# Substitutions in a minibinder against a Clostridium DUF3791 domain-containing protein

Target sequence: MTNKYSYKGQDITLDIIMKVEKIISIICEKTGETFEEVLKKFYKSNTYKALQNTESVLWAESSQYIVDELFREWESK

Starting minibinder sequence: MTREERLKLRAEVVNELRDLLKAAVSFAARMAKNGGDDDDDDDKKALKRFKSLYEELDDELEELFANED

All structures and binding outcomes described here are computed rather than measured.

## Binder position 54 and the first helix

Round 1 introduces Y54I into the binder's second helix. In silico, affinity declines sharply relative to the starting design, which remains the parent sequence. Y54 lies against target Y5, I16 and I17 and hydrogen-bonds to target Y48, whereas the variant cannot be placed reliably on the target. A shorter, branched side chain probably cannot cover this hydrophobic patch as a ring does.

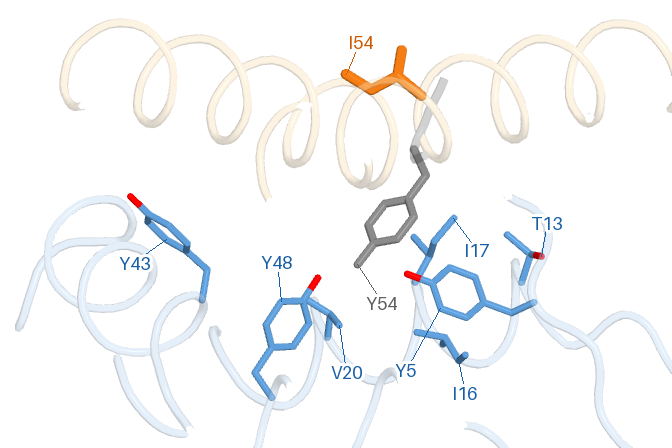
Binder Y54I near target Y5, I16, I17 and Y48, with the old side chain gray, the new one orange and target residues blue. Dashes in these pictures mark polar contacts in a single prediction; the text goes by what most predictions agree on, which may be fewer bonds.

Round 2 tests V14S/Y54F, one substitution in each helix. The model expects binding to rise, and the variant becomes the parent sequence. F54 keeps the packing against target Y5, I16 and I17 without the hydrogen bond to Y48. Where V14 meets target F35, E36 and L39, the smaller S14 meets only E36. Binder E62 also gains a salt bridge to target K4. Neither substitution can be credited separately, although the tyrosine hydroxyl seems dispensable.

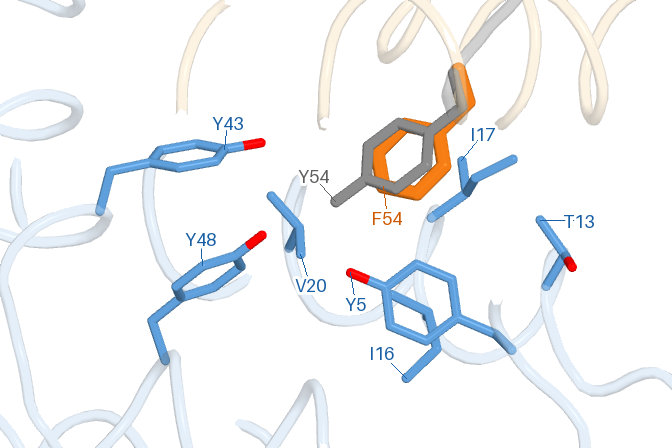
Binder Y54F near target Y5, I16, I17 and Y48.

Round 3 makes V25A in the first helix. Per the model, binding moves upward, and the substitution is carried forward. Valine touches target M18 and E21, while alanine touches only E21, and binder L21 trades contact with target I17 for V20. The smaller side chain may let the helix settle more comfortably against the target.

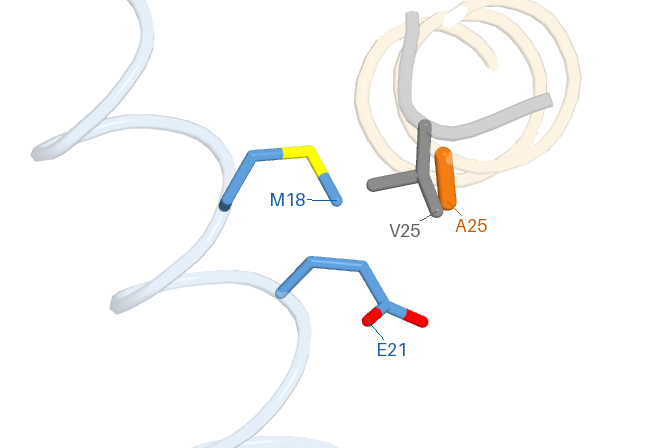
Binder V25A beside target M18 and E21.

Round 4 brings A11I/R18E to the same helix, after which predicted affinity is much lower. Position 11 only grazes target E36 with either side chain, and E18 rests on target F35 as R18 does, so the contacts explain little. A new negative charge near the acidic target E36 could be unfavorable, but the bulkier I11 cannot be excluded as the cause.

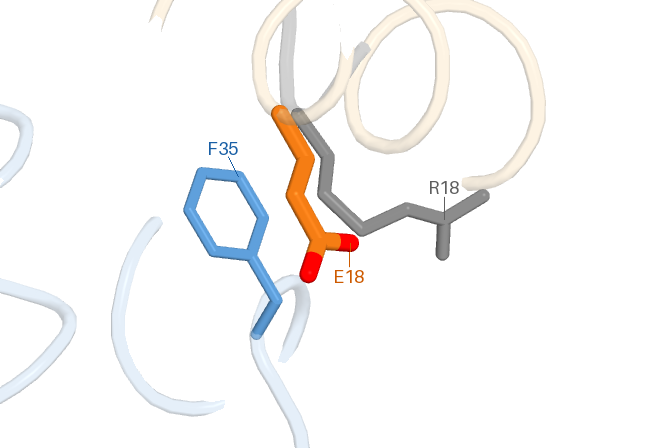
Binder R18E beside target F35.

Round 5 combines R10I/R18H, also in the first helix. Taken together, the pair is predicted to disfavor binding. R10 sits close to the similarly charged target K40, whereas I10 just brushes target E36, and H18 stays against target F35. Any relief of repulsion seems to be outweighed, perhaps in part by the lost salt bridge between binder E68 and target K44.

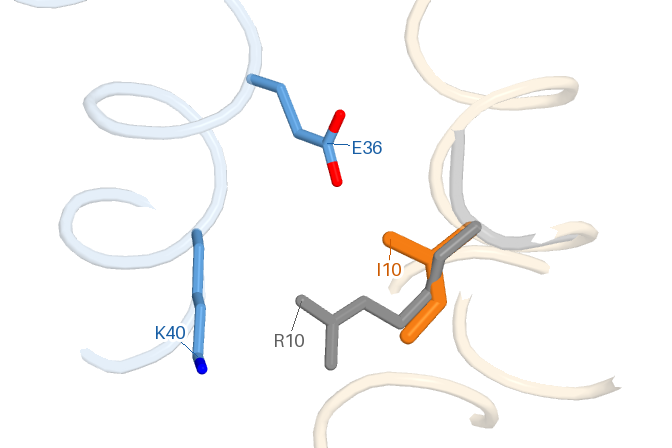
Binder R10I near target E36 and K40.

## The middle of the second helix and the contact with target F35

Round 6 tests R18H/K51N, spanning both helices. Computed affinity drops far below that of the parent sequence. K51 forms a salt bridge with target D11 and lies against D11 and T13, but the variant has no dependable bound structure for comparison. Loss of the charge pair is a plausible cause, though this round does not separate the two substitutions.

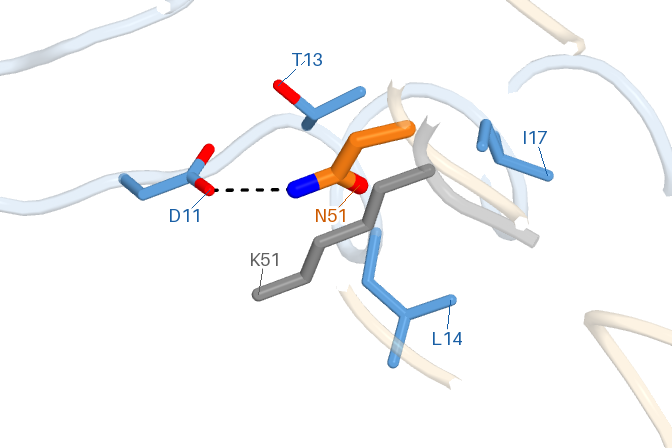
Binder K51N near target D11, T13, L14 and I17.

For R18Q/F54E, in round 7, the model expects binding to fall steeply. In the parent sequence, R18 covers target F35 and F54 covers target Y5, I16 and I17; the variant's placement is too uncertain to assign contacts. Glutamate would put a charge on a largely nonpolar patch, where shedding its water is likely to be costly. R18Q may also contribute.

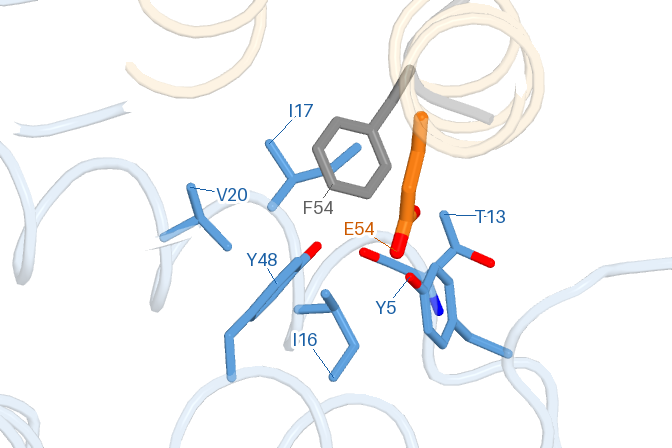
Binder F54E near target Y5, I16 and I17, with the variant overlaid on the parent sequence's pose.

Round 8 makes S52E in the second helix, and modelled binding moves downward. Neither serine nor glutamate contacts the target consistently. Elsewhere, binder L21 shifts from target V20 to I17, and binder E68 loses its salt bridge to target K44. The effect is presumably indirect, with no clear mechanism.

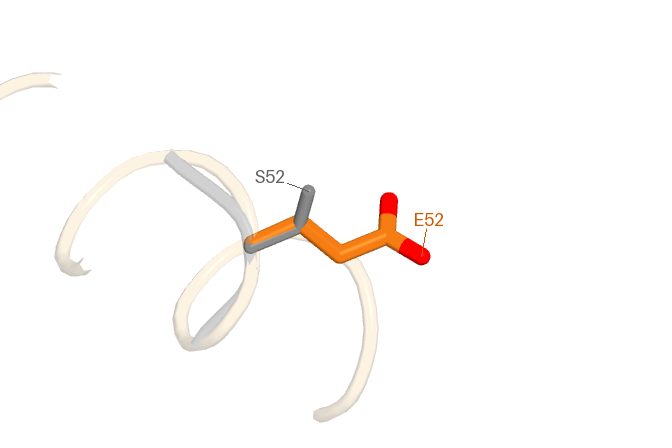
Binder S52E, with no target residue near enough to be drawn.

Round 9 examines R18H alone. After this substitution, predicted affinity is about the same, and the parent sequence is retained. Histidine lies against target F35 just as arginine does, suggesting that this contact needs no fixed positive charge. The result points to R10I and K51N as the likelier causes of the losses in rounds 5 and 6.

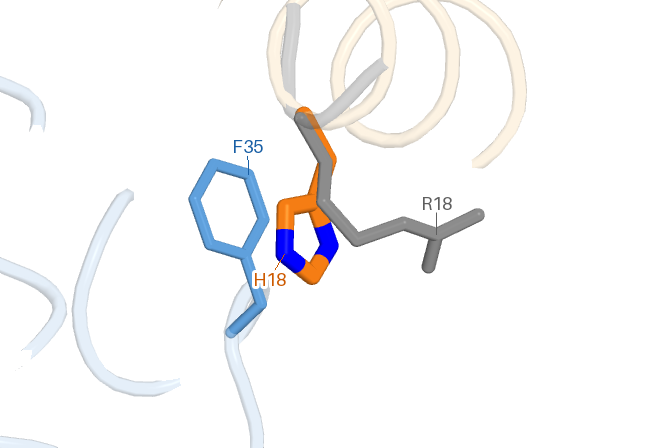
Binder R18H beside target F35.

Round 10 joins the neighboring substitutions K51N/S52E. In the model, the pair appears to disfavor binding strongly. N51 still touches target T13, but offers target D11 only a hydrogen bond in place of the salt bridge, while E52 again has no stable partner. Binder E62 and E68 also lose salt bridges to target K4 and K44, respectively. The loss exceeds that from S52E alone, suggesting that a short neutral amide replaces lysine poorly.

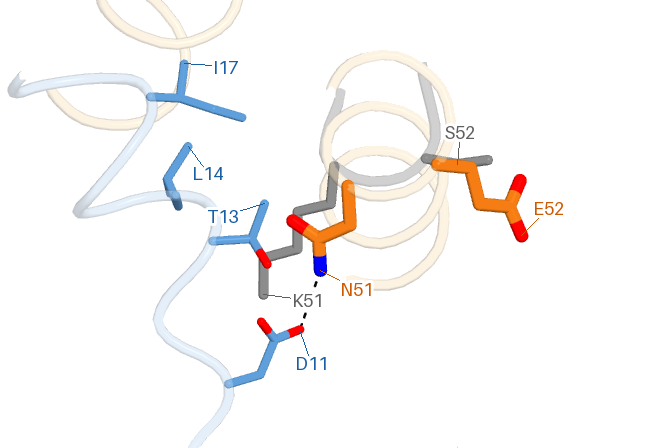
Binder K51N/S52E with target D11, T13, L14 and I17.

## Charged positions along the interface

Round 11 isolates R10I in the first helix. In silico, affinity declines relative to the parent sequence. Isoleucine removes the positive charge near target K40 but scarcely reaches target E36, and binder L21 loses contact with target V20. These contacts do not fully explain the loss, which cautions against assuming that removing a like-charge pair will help.

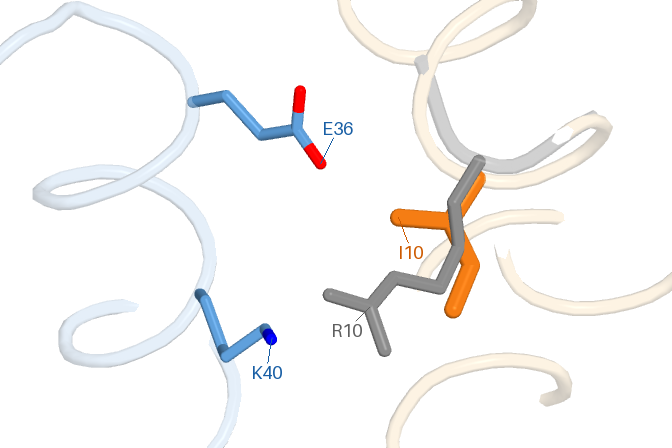
Binder R10I with target E36 and K40.

Round 12 tests K51N/E62I in the second helix, for which the model expects binding to fall. N51 retains target T13 but loses D11. I62 keeps the packing against target Y43, yet cannot form glutamate's salt bridge to target K4 or its hydrogen bond to target Q52. Either set of lost polar contacts could matter. Why the decline is milder than with the other K51N pairs is unclear.

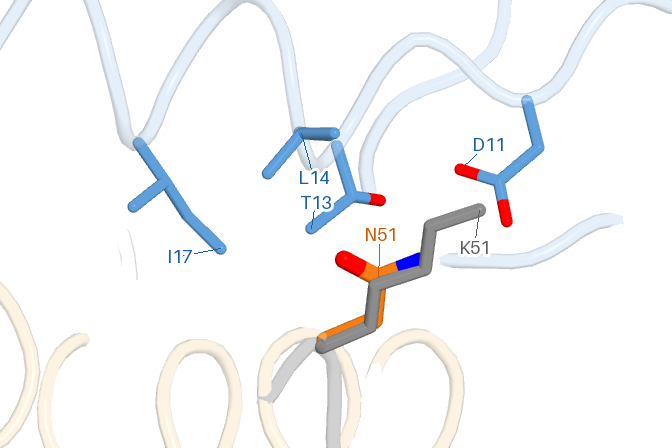
Binder K51N with target D11, T13, L14 and I17.

## The face opposite the target's N-terminal region, and its flanks

Round 13 introduces F54I. Per the model, binding moves far downward. The ring that spans target Y5, I16 and I17 is gone, and no trustworthy bound arrangement emerges. As in round 1, hydrophobicity alone seems insufficient, and the patch probably requires the reach and flat surface of an aromatic side chain.

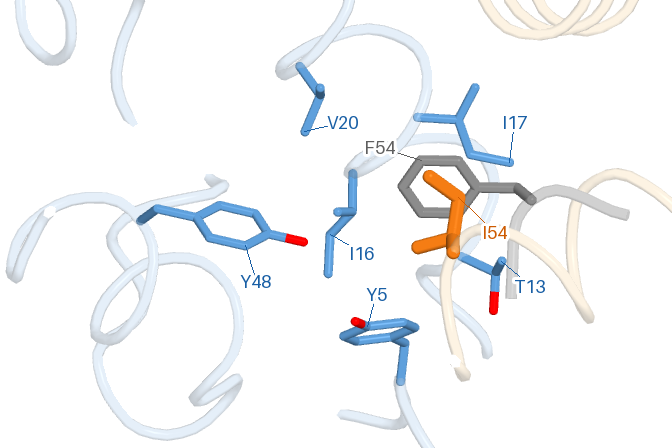
Binder F54I near target Y5, I16 and I17.

Round 14 alters the adjacent position with E55Q, after which computed affinity is lower. E55 lies against target N3 and K4 and hydrogen-bonds to the K4 backbone, whereas Q55 hydrogen-bonds to target N3 and T13. Because the two side chains are similar in size, the negative charge may be what suits this lysine-bearing loop.

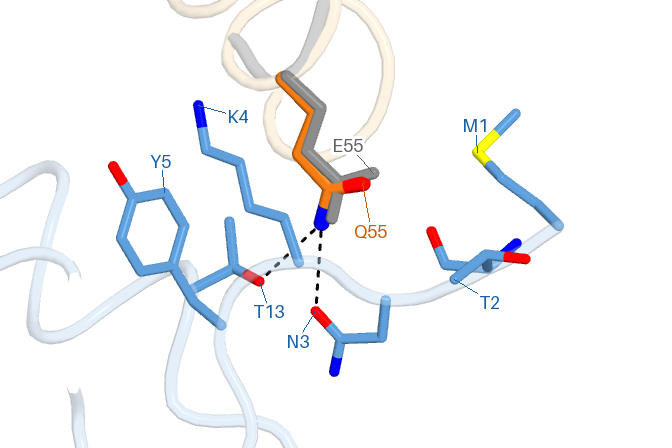
Binder E55Q near target N3, K4 and T13.

Round 15 tests K51M, which on its own is predicted to disfavor binding strongly. Methionine keeps contact with target T13 and adds target L14, but loses both the packing and the salt bridge with target D11. Since it approximates lysine's shape without the charge, this is the clearest indication that the charge pair matters.

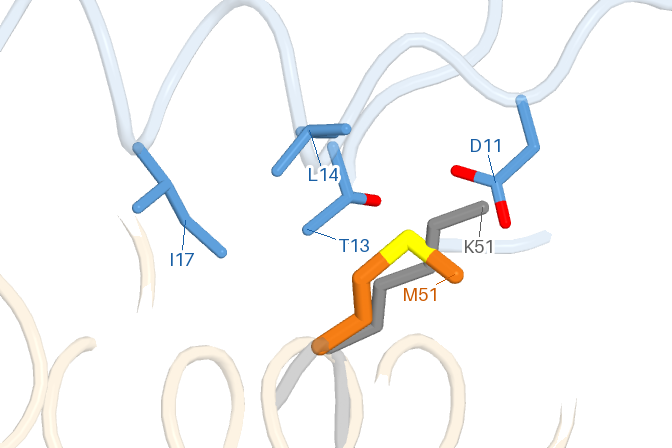
Binder K51M near target D11, T13 and L14.

Round 16 makes F54E alone. The variant's modelled affinity falls far short of the parent sequence's. With the ring removed from target Y5, I16 and I17, the binder again cannot be positioned with confidence. F54E is thus sufficient for a loss like that in round 7, consistent with a patch that accommodates charge poorly.

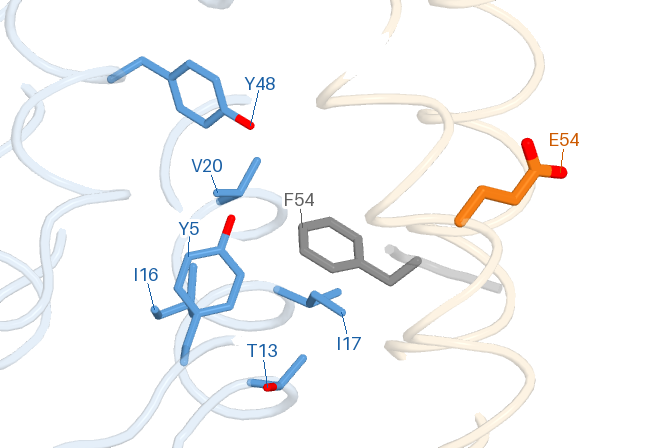
Binder F54E near target Y5, I16 and I17.

Round 17 combines R18H/K44R, in the binder's first and second helices, and binding is expected to fall. H18 preserves the contact with target F35, and binder position 44 has no lasting target contact as either lysine or arginine. Small shifts elsewhere, including binder L21 leaving target V20, offer no firm explanation. As R18H alone is roughly neutral, K44R or the combination is the likelier cause.

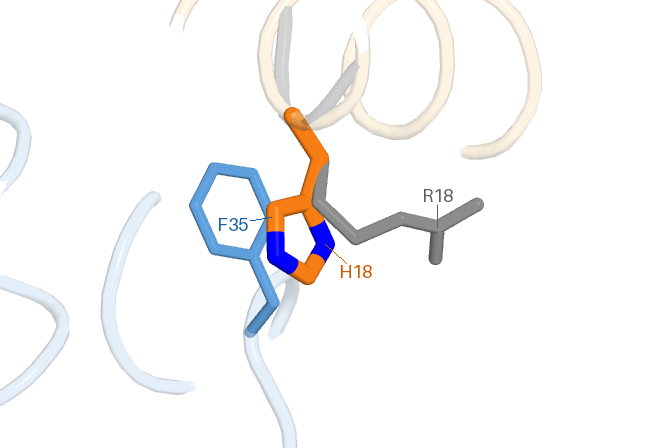
Binder R18H with target F35.

## The interface as a whole

The best design carries V14S/V25A/Y54F. It is predicted to bind far better than the starting design, and its interface is modelled with confidence.

Final sequence: MTREERLKLRAEVSNELRDLLKAAASFAARMAKNGGDDDDDDDKKALKRFKSLFEELDDELEELFANED

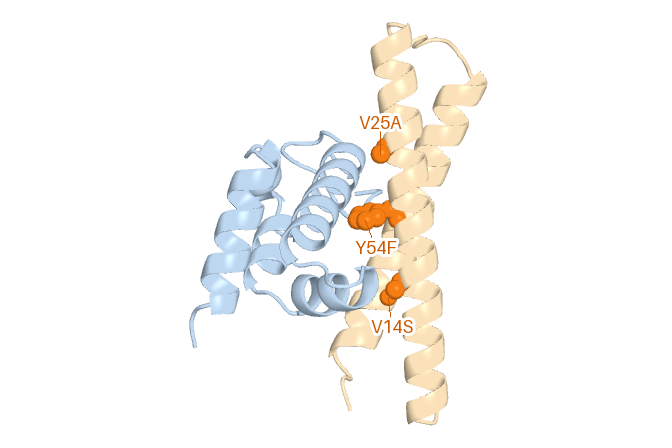
The final complex, with the target pale blue, the binder pale orange and side chains that differ from the start as orange spheres.

The predictions most clearly favor two features of the binder's second helix: an aromatic ring at position 54 against target Y5, I16 and I17, and lysine at position 51 paired with target D11. They also prefer glutamate to glutamine at position 55. Binder D58, D59 and E62 form salt bridges with target K4, binder L61 and F65 cover target L39 and Y43, and binder E68 pairs with target K40 and K44, although no round isolates these contributions.

In the first helix, the predictions favor a small alanine at position 25, opposite target E21, and arginine over isoleucine at position 10. They accept arginine or histidine at position 18 against target F35, while serine at position 14 is supported only in combination with Y54F.

They argue against isoleucine or glutamate at binder position 54, neutral replacements for K51 and, less certainly, an acid at position 18. Positions without steady target contacts also call for care, since S52E alone lowers predicted binding.